# A minibinder for a winged helix-turn-helix regulator

The target is a winged helix-turn-helix transcriptional regulator, or possibly one domain of it, from an unclassified Acinetobacter.

Target sequence: MDIEQLGQIIGDKWQIQIIYYCGNEGLSFNELQEKLKISRSVLTRKLNRLVSLNIIRRENITAKFKKRAIYLISKEGNIFHKKIFELLLDSEPTY

Starting binder: NKEKEEEKREIRRKDRKILRLQKRLFDSFFKDLVKELKKKYSKKEAKKKKKKLKRFFRRIMKKSKKDAFKDYEKELEAVN

Computed backbone of the complex, before any changes:
Amino acid sequence: MDIEQLGQIIGDKWQIQIIYYCGNEGLSFNELQEKLKISRSVLTRKLNRLVSLNIIRRENITAKFKKRAIYLISKEGNIFHKKIFELLLDSEPTY
Amino acid sequence: NKEKEEEKREIRRKDRKILRLQKRLFDSFFKDLVKELKKKYSKKEAKKKKKKLKRFFRRIMKKSKKDAFKDYEKELEAVN
């Protein structure tokens, strides 16, 4: 991934949120839409971008007798997720 | 009217949080990339590439700031 692609991801408020949520667990399209509260068309475009850059990967699973897709952080995307998670922890007060 | 104003305040609060996160992410990645530049290139070339990288990140961050305080009427209409 080149530096322009890196900057475009960090500068996109929806893409950094997708990375944050997918870094902890696999999520379906509908689960991501619920967390972000954006239109299906916007979410589709952002997810397709992240999948094409190999930041997010799509897996098909069988749940409740139906096939469905879940979205997971990739090995390459985990670098982004770790930084987001660490920065969020650093801003929280500790007791 | 009250509900609409509270929704706007919540959106602005979330956008400010994300903007702060974006600033921190750019700073964190910038430090990592400068470290790699210093390993790979001569002192003179690493300094030149660092300057170029800083300009690029500054340009992207300026765009992110503009986006954070925009009225979201267009995006809300697209959801409906």

All structures and effects on binding here are a prediction model's estimates, and none has been measured.

## The binder's helices along target Ile3 to Leu87

The first mutant combines Ser28Ala and Ala78Asp. Binder Ser28 hydrogen-bonds to target Lys83, while Ala78 has no lasting contact. Under these replacements, the interface is predicted to become weaker. Ala28 only grazes target Leu87, and Asp78 only grazes target Ser39. Losing the hydroxyl that holds the lysine is a plausible cost, though its effect can't be separated from that of Ala78Asp. The starting design remains the parent, the best so far on which each mutant is built.

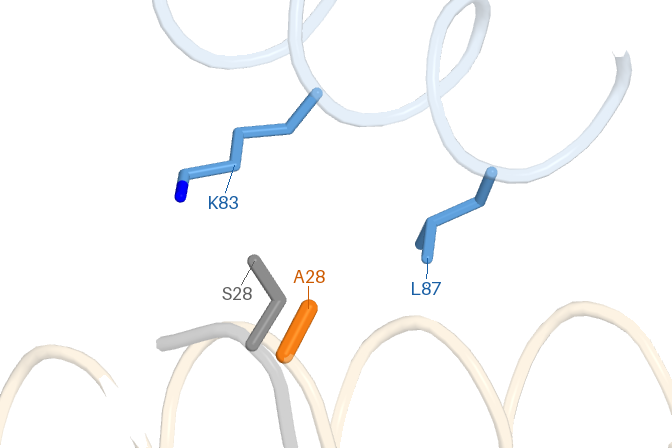
Ser28Ala near target Lys83 and Leu87, with the old side chain gray, the new one orange and target residues blue. Only one of the repeated predictions is pictured each time, with dashes for its possible hydrogen bonds; the text follows the consensus of the predictions, so the two can differ.

Next come Phe26Asn and Leu53Gln. Phe26, on the binder's first helix, lies against target Ile10 and Gly11, and Leu53, on the second, against target Ile3. With this pair, the binder's predicted hold loosens sharply. The model can't place the mutant reliably, so there are no new contacts to read. Both replacements put polar amides against nonpolar surface, which probably explains the loss.

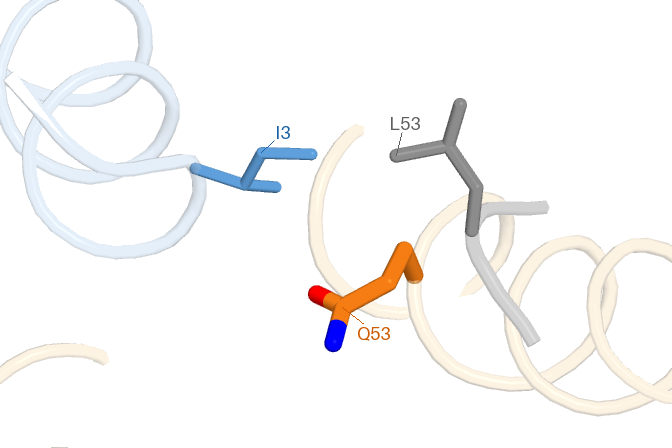
Leu53Gln beside target Ile3, with the mutant laid onto the parent's pose.

Phe29Tyr is paired with Ile60Leu. Binder Phe29 nestles among target Leu6, Ile10, Ile79, Phe80 and Lys83, while Ile60 just brushes target Gly7 and Gly11. Carrying both, the binder forms a weaker modeled interaction than the parent. Leu60 settles against target Gly7, but Tyr29 loses target Ile79. The added hydroxyl may fit this greasy pocket less neatly, although the pair leaves the cause open.

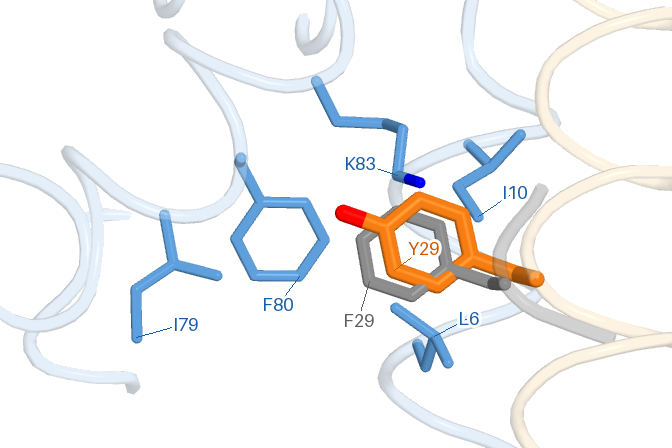
Phe29Tyr among target Leu6, Ile10, Ile79, Phe80 and Lys83.

Now take Asp15Tyr, Leu19Phe and Asp67Glu. Of the old residues, only Asp15 has a steady partner, a salt bridge to target Lys13. The prediction is that this mutant binds worse. Tyr15 leans on the lysine without offering it a charge, and Phe19 and Glu67 find no partner. The pose shifts: binder Asp71 takes over the salt bridge, while binder Lys14 and Ile18 lose target Gln17. That rearrangement may matter more than any single contact.

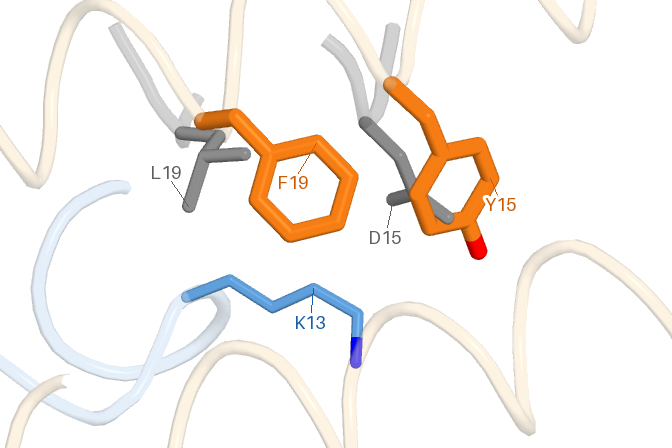
Asp15Tyr and Leu19Phe, shown with target Lys13.

Phe29Tyr returns, this time with Arg24Leu and Tyr72His. Binder Phe29 fills its pocket, Arg24 rests on target Leu87 and hydrogen-bonds to its backbone, and Tyr72 skims target Lys13. Relative to the parent, this is predicted to be a roughly equivalent binder. Leu24 keeps the packing without the hydrogen bond, His72 still skims the lysine, and Tyr29 loses target Ile79 and Phe80. Tyrosine thus seems tolerable at 29 in some company, perhaps helped by a new contact between binder Glu75 and target Trp14. The tie leaves the parent unchanged.

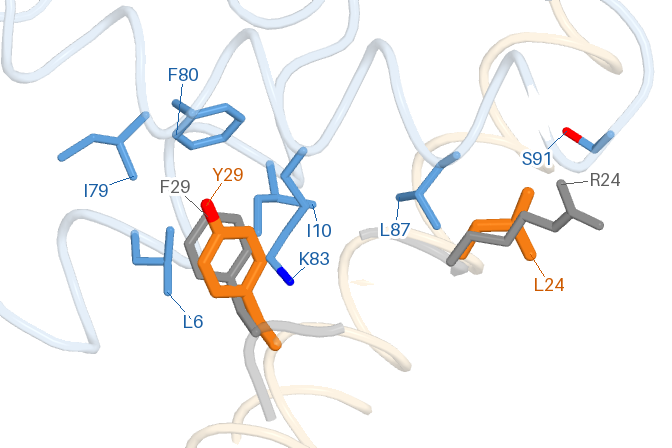
Phe29Tyr and Arg24Leu with target Leu6, Ile10, Ile79, Phe80, Lys83 and Leu87.

The next replacements are Asp32Asn and Phe56Tyr. Binder Asp32 forms a salt bridge with target Lys83, and Phe56 covers target Ile3, Glu4 and Gly7. In the model, the pair appears to impair binding. Tyr56 keeps that packing and adds a hydrogen bond to the backbone of target Glu4, but Asn32 lets go of the lysine. The missing negative charge is the likelier culprit.

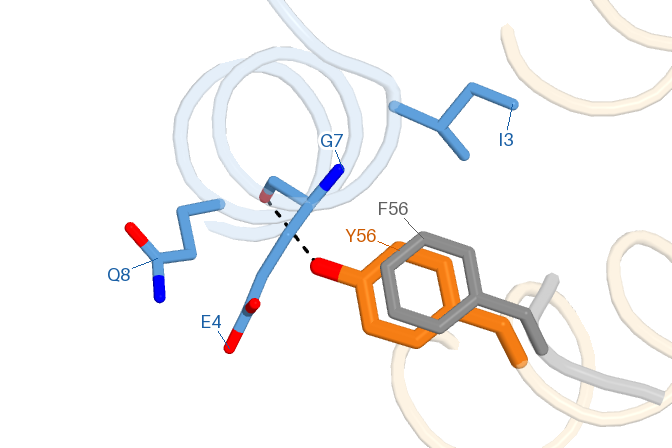
Phe56Tyr against target Ile3, Glu4, Gly7 and Gln8.

## Around target Ile10, Gly11 and Lys13

Phe26Tyr, Ile60Leu and Glu75Asp are tested together. Binder Phe26 touches target Ile10 and Gly11, Ile60 brushes target Gly7 and Gly11, and Glu75 has no regular partner. Under these replacements, the interface is expected to become stronger. Tyr26 stays on target Ile10, Leu60 meets target Gly7, and Asp75 comes just within reach of target Lys13. Binder Phe57 also gains target Leu6, and binder Asp71 gains target Lys13. Both helices may be seating better, but no one replacement can claim the credit, and Ile60Leu has already appeared in a poorer mutant. This becomes the parent.

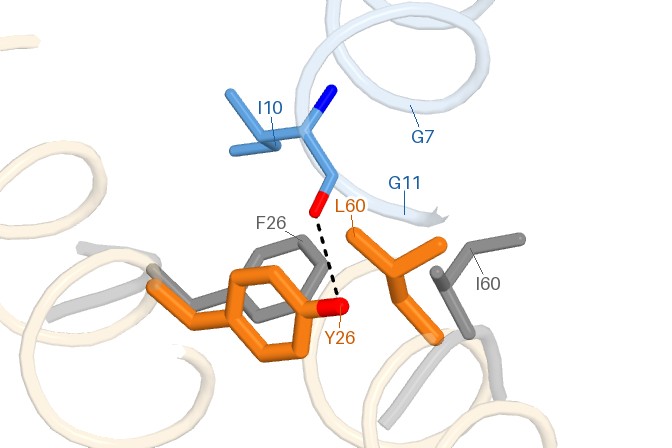
Phe26Tyr and Ile60Leu near target Gly7, Ile10 and Gly11.

On that background come Ile18Leu, Tyr26Asn and Phe29Met. Binder Ile18 contacts target Lys13, Tyr26 contacts target Ile10, and Phe29 sits among target Leu6, Ile10, Phe80 and Lys83. The modeled hold becomes far looser, with no trustworthy placement of the binder. Removing neighboring aromatic rings probably hollows out the center of the interface. Both mutants with Asn26 fare this way, though neither tests it alone.

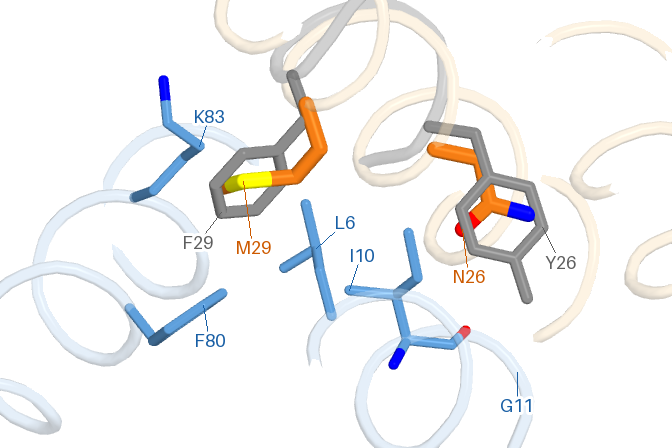
Phe29Met and Tyr26Asn with target Leu6, Ile10, Gly11, Phe80 and Lys83.

Asp15Gln and Phe29Asp alter the binder's salt bridge to target Lys13 and its ring in the pocket by target Phe80. Carrying them, the binder is predicted to interact much more weakly than the parent. Again, no reliable complex emerges. Burying a carboxylate among hydrocarbon side chains means stripping away its water, a cost that nearby target Lys83 is unlikely to repay.

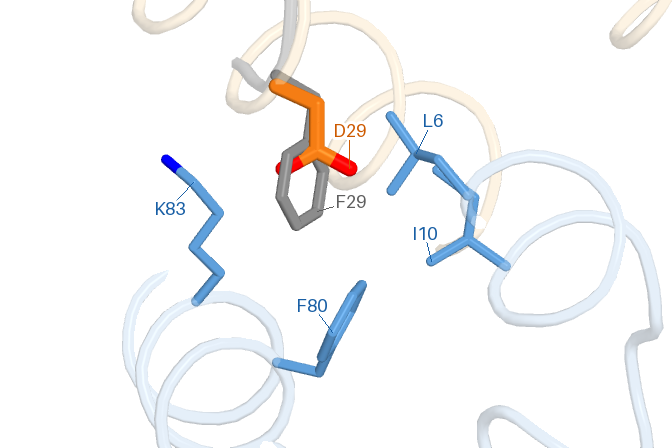
Phe29Asp among target Leu6, Ile10, Phe80 and Lys83, with the mutant laid onto the parent's pose.

Asp67Asn and Asp71Gln turn acids on the second helix into neutral amides. Asp67 makes no consistent contact, while Asp71 rests against target Lys13. This mutant is computed to bind better. Asn67 lightly touches target Gly11 and Gln71 stays on the lysine, so the contacts explain little. Removing negative charge near target Asp12 may ease repulsion. Both replacements are carried forward.

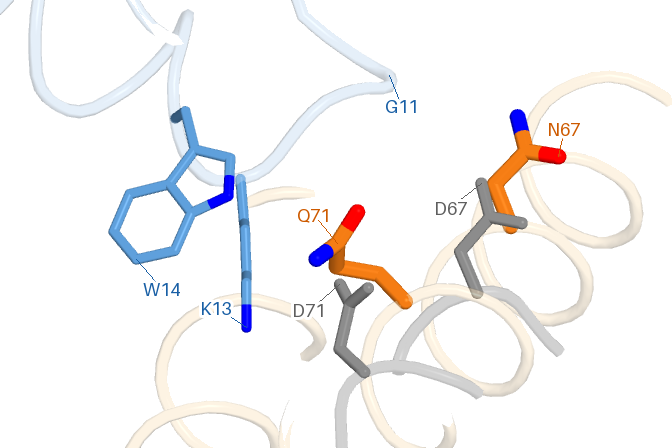
Asp71Gln and Asp67Asn near target Gly11, Lys13 and Trp14.

## The nonpolar face from target Leu6 to Leu88

Consider Leu25Met with Phe57Ile. Binder Leu25 sits among target Ile10, Lys83, Ile84 and Leu87, and Phe57 lies on target Leu6. Relative to the parent, the result is a poorer predicted binder. Met25 reaches target Ile16 and Phe80 but gives up Lys83, and binder Phe29 loses target Ile10. Ile57 only grazes target Ile3 and Leu6. Methionine may unsettle the central packing, or isoleucine may be too short to stand in for the ring.

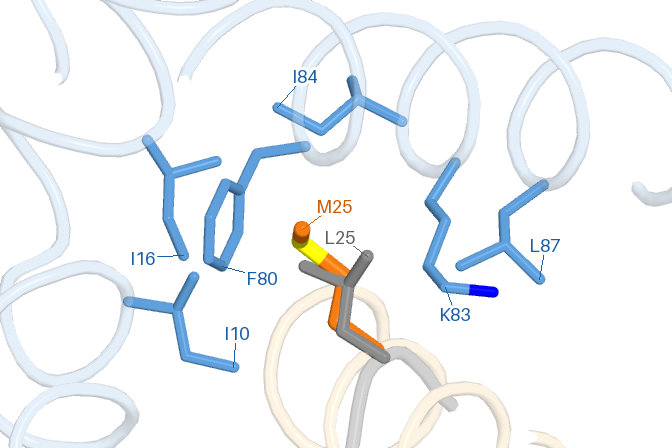
Leu25Met among target Ile10, Ile16, Phe80, Lys83, Ile84 and Leu87.

Phe57Met and Leu60Met replace binder residues that both now press on target Leu6. In the model, they appear to impair binding severely. Met57 makes only glancing contact with target Ile3 and Leu6, and Met60 turns toward target Gly7 and Gln8. Uncovering target Leu6 likely outweighs a new salt bridge between binder Arg24 and target Asp90.

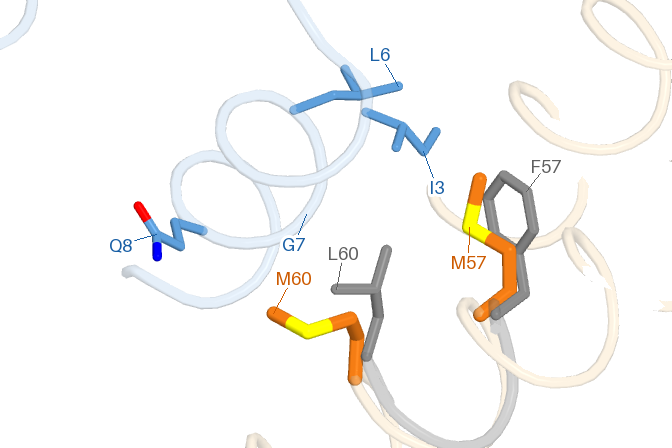
Leu60Met and Phe57Met with target Ile3, Leu6, Gly7 and Gln8.

Leu21Ile, Ser28Asn and Asn67Gln come next. Binder Leu21 spans target Leu87 and Leu88, Ser28 touches and hydrogen-bonds to target Lys83, and Asn67 skims target Gly11. Under this set, the interface is predicted to become much weaker. Gln67 gains hydrogen bonds to target Asp12 and the backbone of target Lys13. However, Ile21 loses target Leu87, Asn28 loses target Lys83, and binder Gln22 loses its hydrogen bonds to the target backbone. Gains on the second helix apparently can't cover these losses along the first.

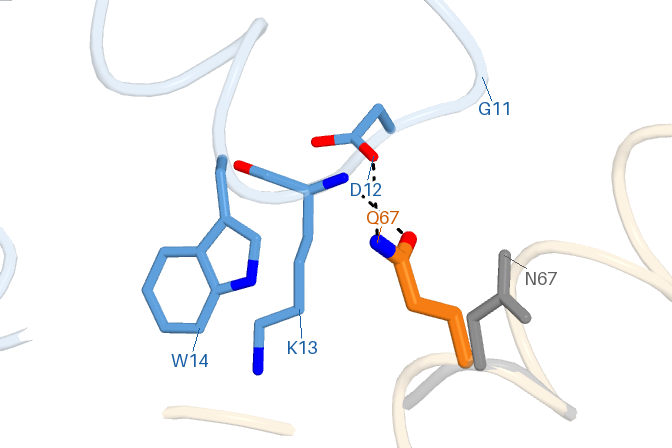
Asn67Gln near target Gly11, Asp12, Lys13 and Trp14, with the parent laid onto the mutant's pose.

## The target's Asp12 loop and the surfaces around it

Gln22Trp is combined with Phe29Ile. Binder Gln22 hydrogen-bonds to the backbone of target Ile10 and Gly11 and touches target Ile16, while Phe29 occupies its usual pocket. With these replacements, the predicted hold loosens greatly, and the model finds no convincing arrangement. A rigid indole may be too bulky beside the loop, and isoleucine probably underfills the pocket.

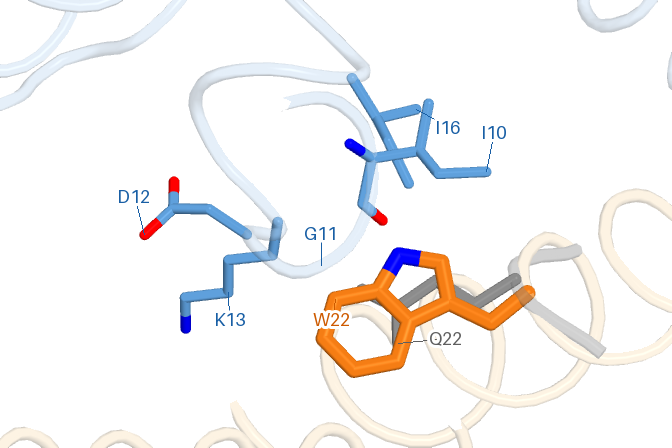
Gln22Trp near target Ile10 to Lys13 and Ile16, with the mutant laid onto the parent's pose.

Another mutant pairs Gln22Val with Phe56Trp, changing the same glutamine and the ring that lies on target Ile3 and Glu4. Carrying them, the binder forms a far weaker computed interaction than the parent. Val22 scarcely reaches target Ile10 and Ile16, Trp56 keeps only target Ile3, and binder Asp15 loses its salt bridge. Valine seems to give up the hydrogen bonds without being long enough to offer packing in return.

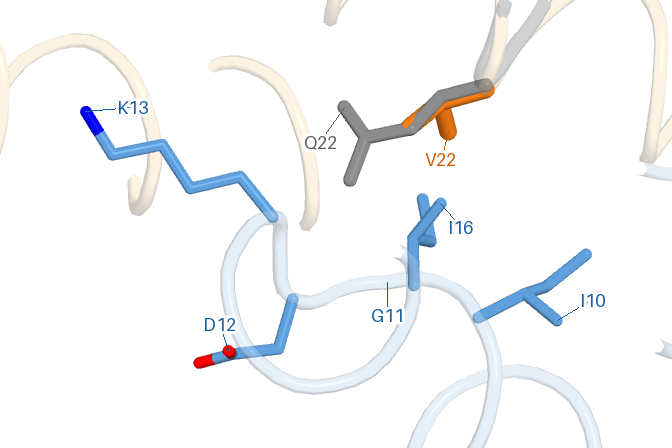
Gln22Val near target Ile10, Gly11, Asp12, Lys13 and Ile16.

Phe29Lys, Leu53Phe and Phe56Ile change the binder's pocket residue, a light contact with target Ile3, and the ring over target Ile3 and Glu4, respectively. The prediction is much worse binding, with no dependable pose. Lysine would bring a positive charge into a nonpolar pocket right beside target Lys83, which makes it the leading suspect.

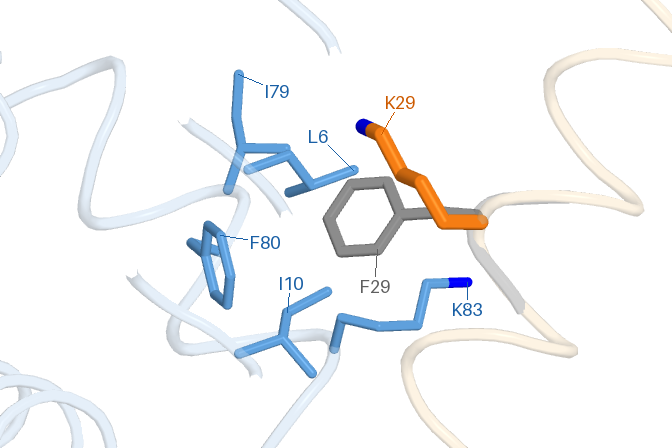
Phe29Lys among target Leu6, Ile10, Ile79, Phe80 and Lys83.

Leu60Met is tried again, now with Asp75Leu. In this parent, Leu60 contacts target Leu6 and Asp75 forms a salt bridge with target Lys13. Relative to it, the mutant is expected to be a poorer binder. Leu75 finds no partner, Met60 again moves to target Gly7 and Gln8, and binder Phe57 also slips off target Leu6. The repeated shift suggests that methionine at 60 covers that leucine poorly, and the lost salt bridge may add to the cost.

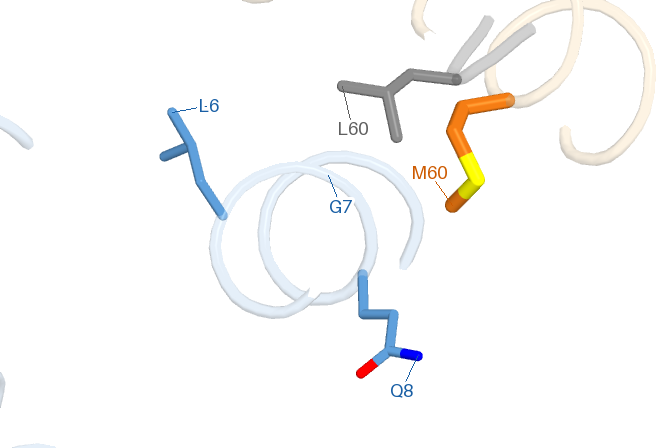
Leu60Met beside target Leu6, Gly7 and Gln8.

Asp15Glu and Leu21Met alter the binder's other salt bridge to target Lys13 and its contact with target Leu87 and Leu88. These conservative replacements appear to impair modeled binding heavily. Met21 keeps both leucines, but Glu15 doesn't engage the lysine, and binder Asp75 loses it too. Leaving target Lys13 without either acid may be the problem, since matching charge doesn't guarantee matching geometry.

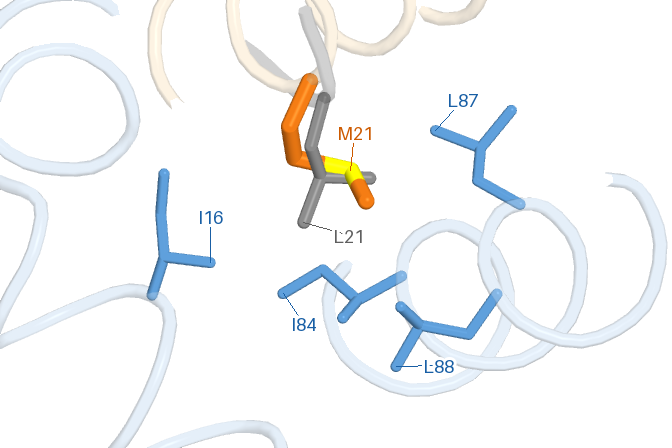
Leu21Met with target Ile16, Ile84, Leu87 and Leu88.

Ile18Met and Gln22Met sit a helical turn apart. Binder Ile18 touches target Lys13, while Gln22 touches target Ile16 and bonds to the backbone of target Ile10 and Gly11. Under this pair, the interface is predicted to become stronger. Met18 covers target Lys13 and Ile16, and Met22 lies across target Asp12, Lys13 and Ile16. The glutamine's hydrogen bonds and binder Asp15's salt bridge both disappear, so neither seems essential. Long, flexible side chains may follow this surface in a way valine and tryptophan can't, though the methionines are only tested together. Both are kept.

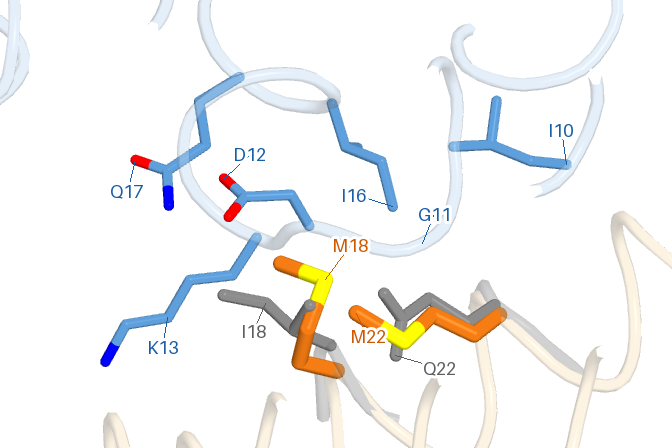
Gln22Met and Ile18Met with target Ile10 to Lys13, Ile16 and Gln17.

## The whole interface

That mutant is the best design overall, with a confidently modeled interface and far better predicted binding than the start. It carries Ile18Met, Gln22Met, Phe26Tyr, Ile60Leu, Asp67Asn, Asp71Gln and Glu75Asp.

Final binder: NKEKEEEKREIRRKDRKMLRLMKRLYDSFFKDLVKELKKKYSKKEAKKKKKKLKRFFRRLMKKSKKNAFKQYEKDLEAVN

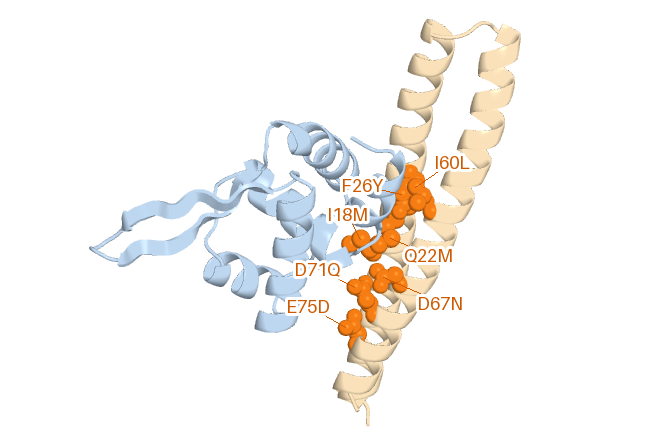
The final complex, with the target pale blue, the binder pale orange and side chains that differ from the start as orange spheres.

The predictions favor a nonpolar core with polar partners at its edges, though every position is judged from combined replacements. On the binder's first helix, they favor Phe29 in the pocket of target Leu6, Ile10, Ile79 and Phe80, an aromatic ring at 26 over target Ile10, and leucines at 21 and 25 against target Leu87. On the second, Phe56, Phe57 and Leu60 cover target Ile3 and Leu6.

At the edges, target Lys83 pairs with binder Ser28 and Asp32. The region around target Asp12, Lys13 and Ile16 suits methionines at binder 18 and 22, neutral amides at 67 and 71 that end up hydrogen-bonding to target Asp12, and Asp75 as the lysine's salt-bridge partner.

The predictions discourage charged or nonaromatic residues at binder 29, asparagine at 26, valine or tryptophan at 22, methionine at 60, and replacements that leave target Lys13 or Lys83 without an acidic partner.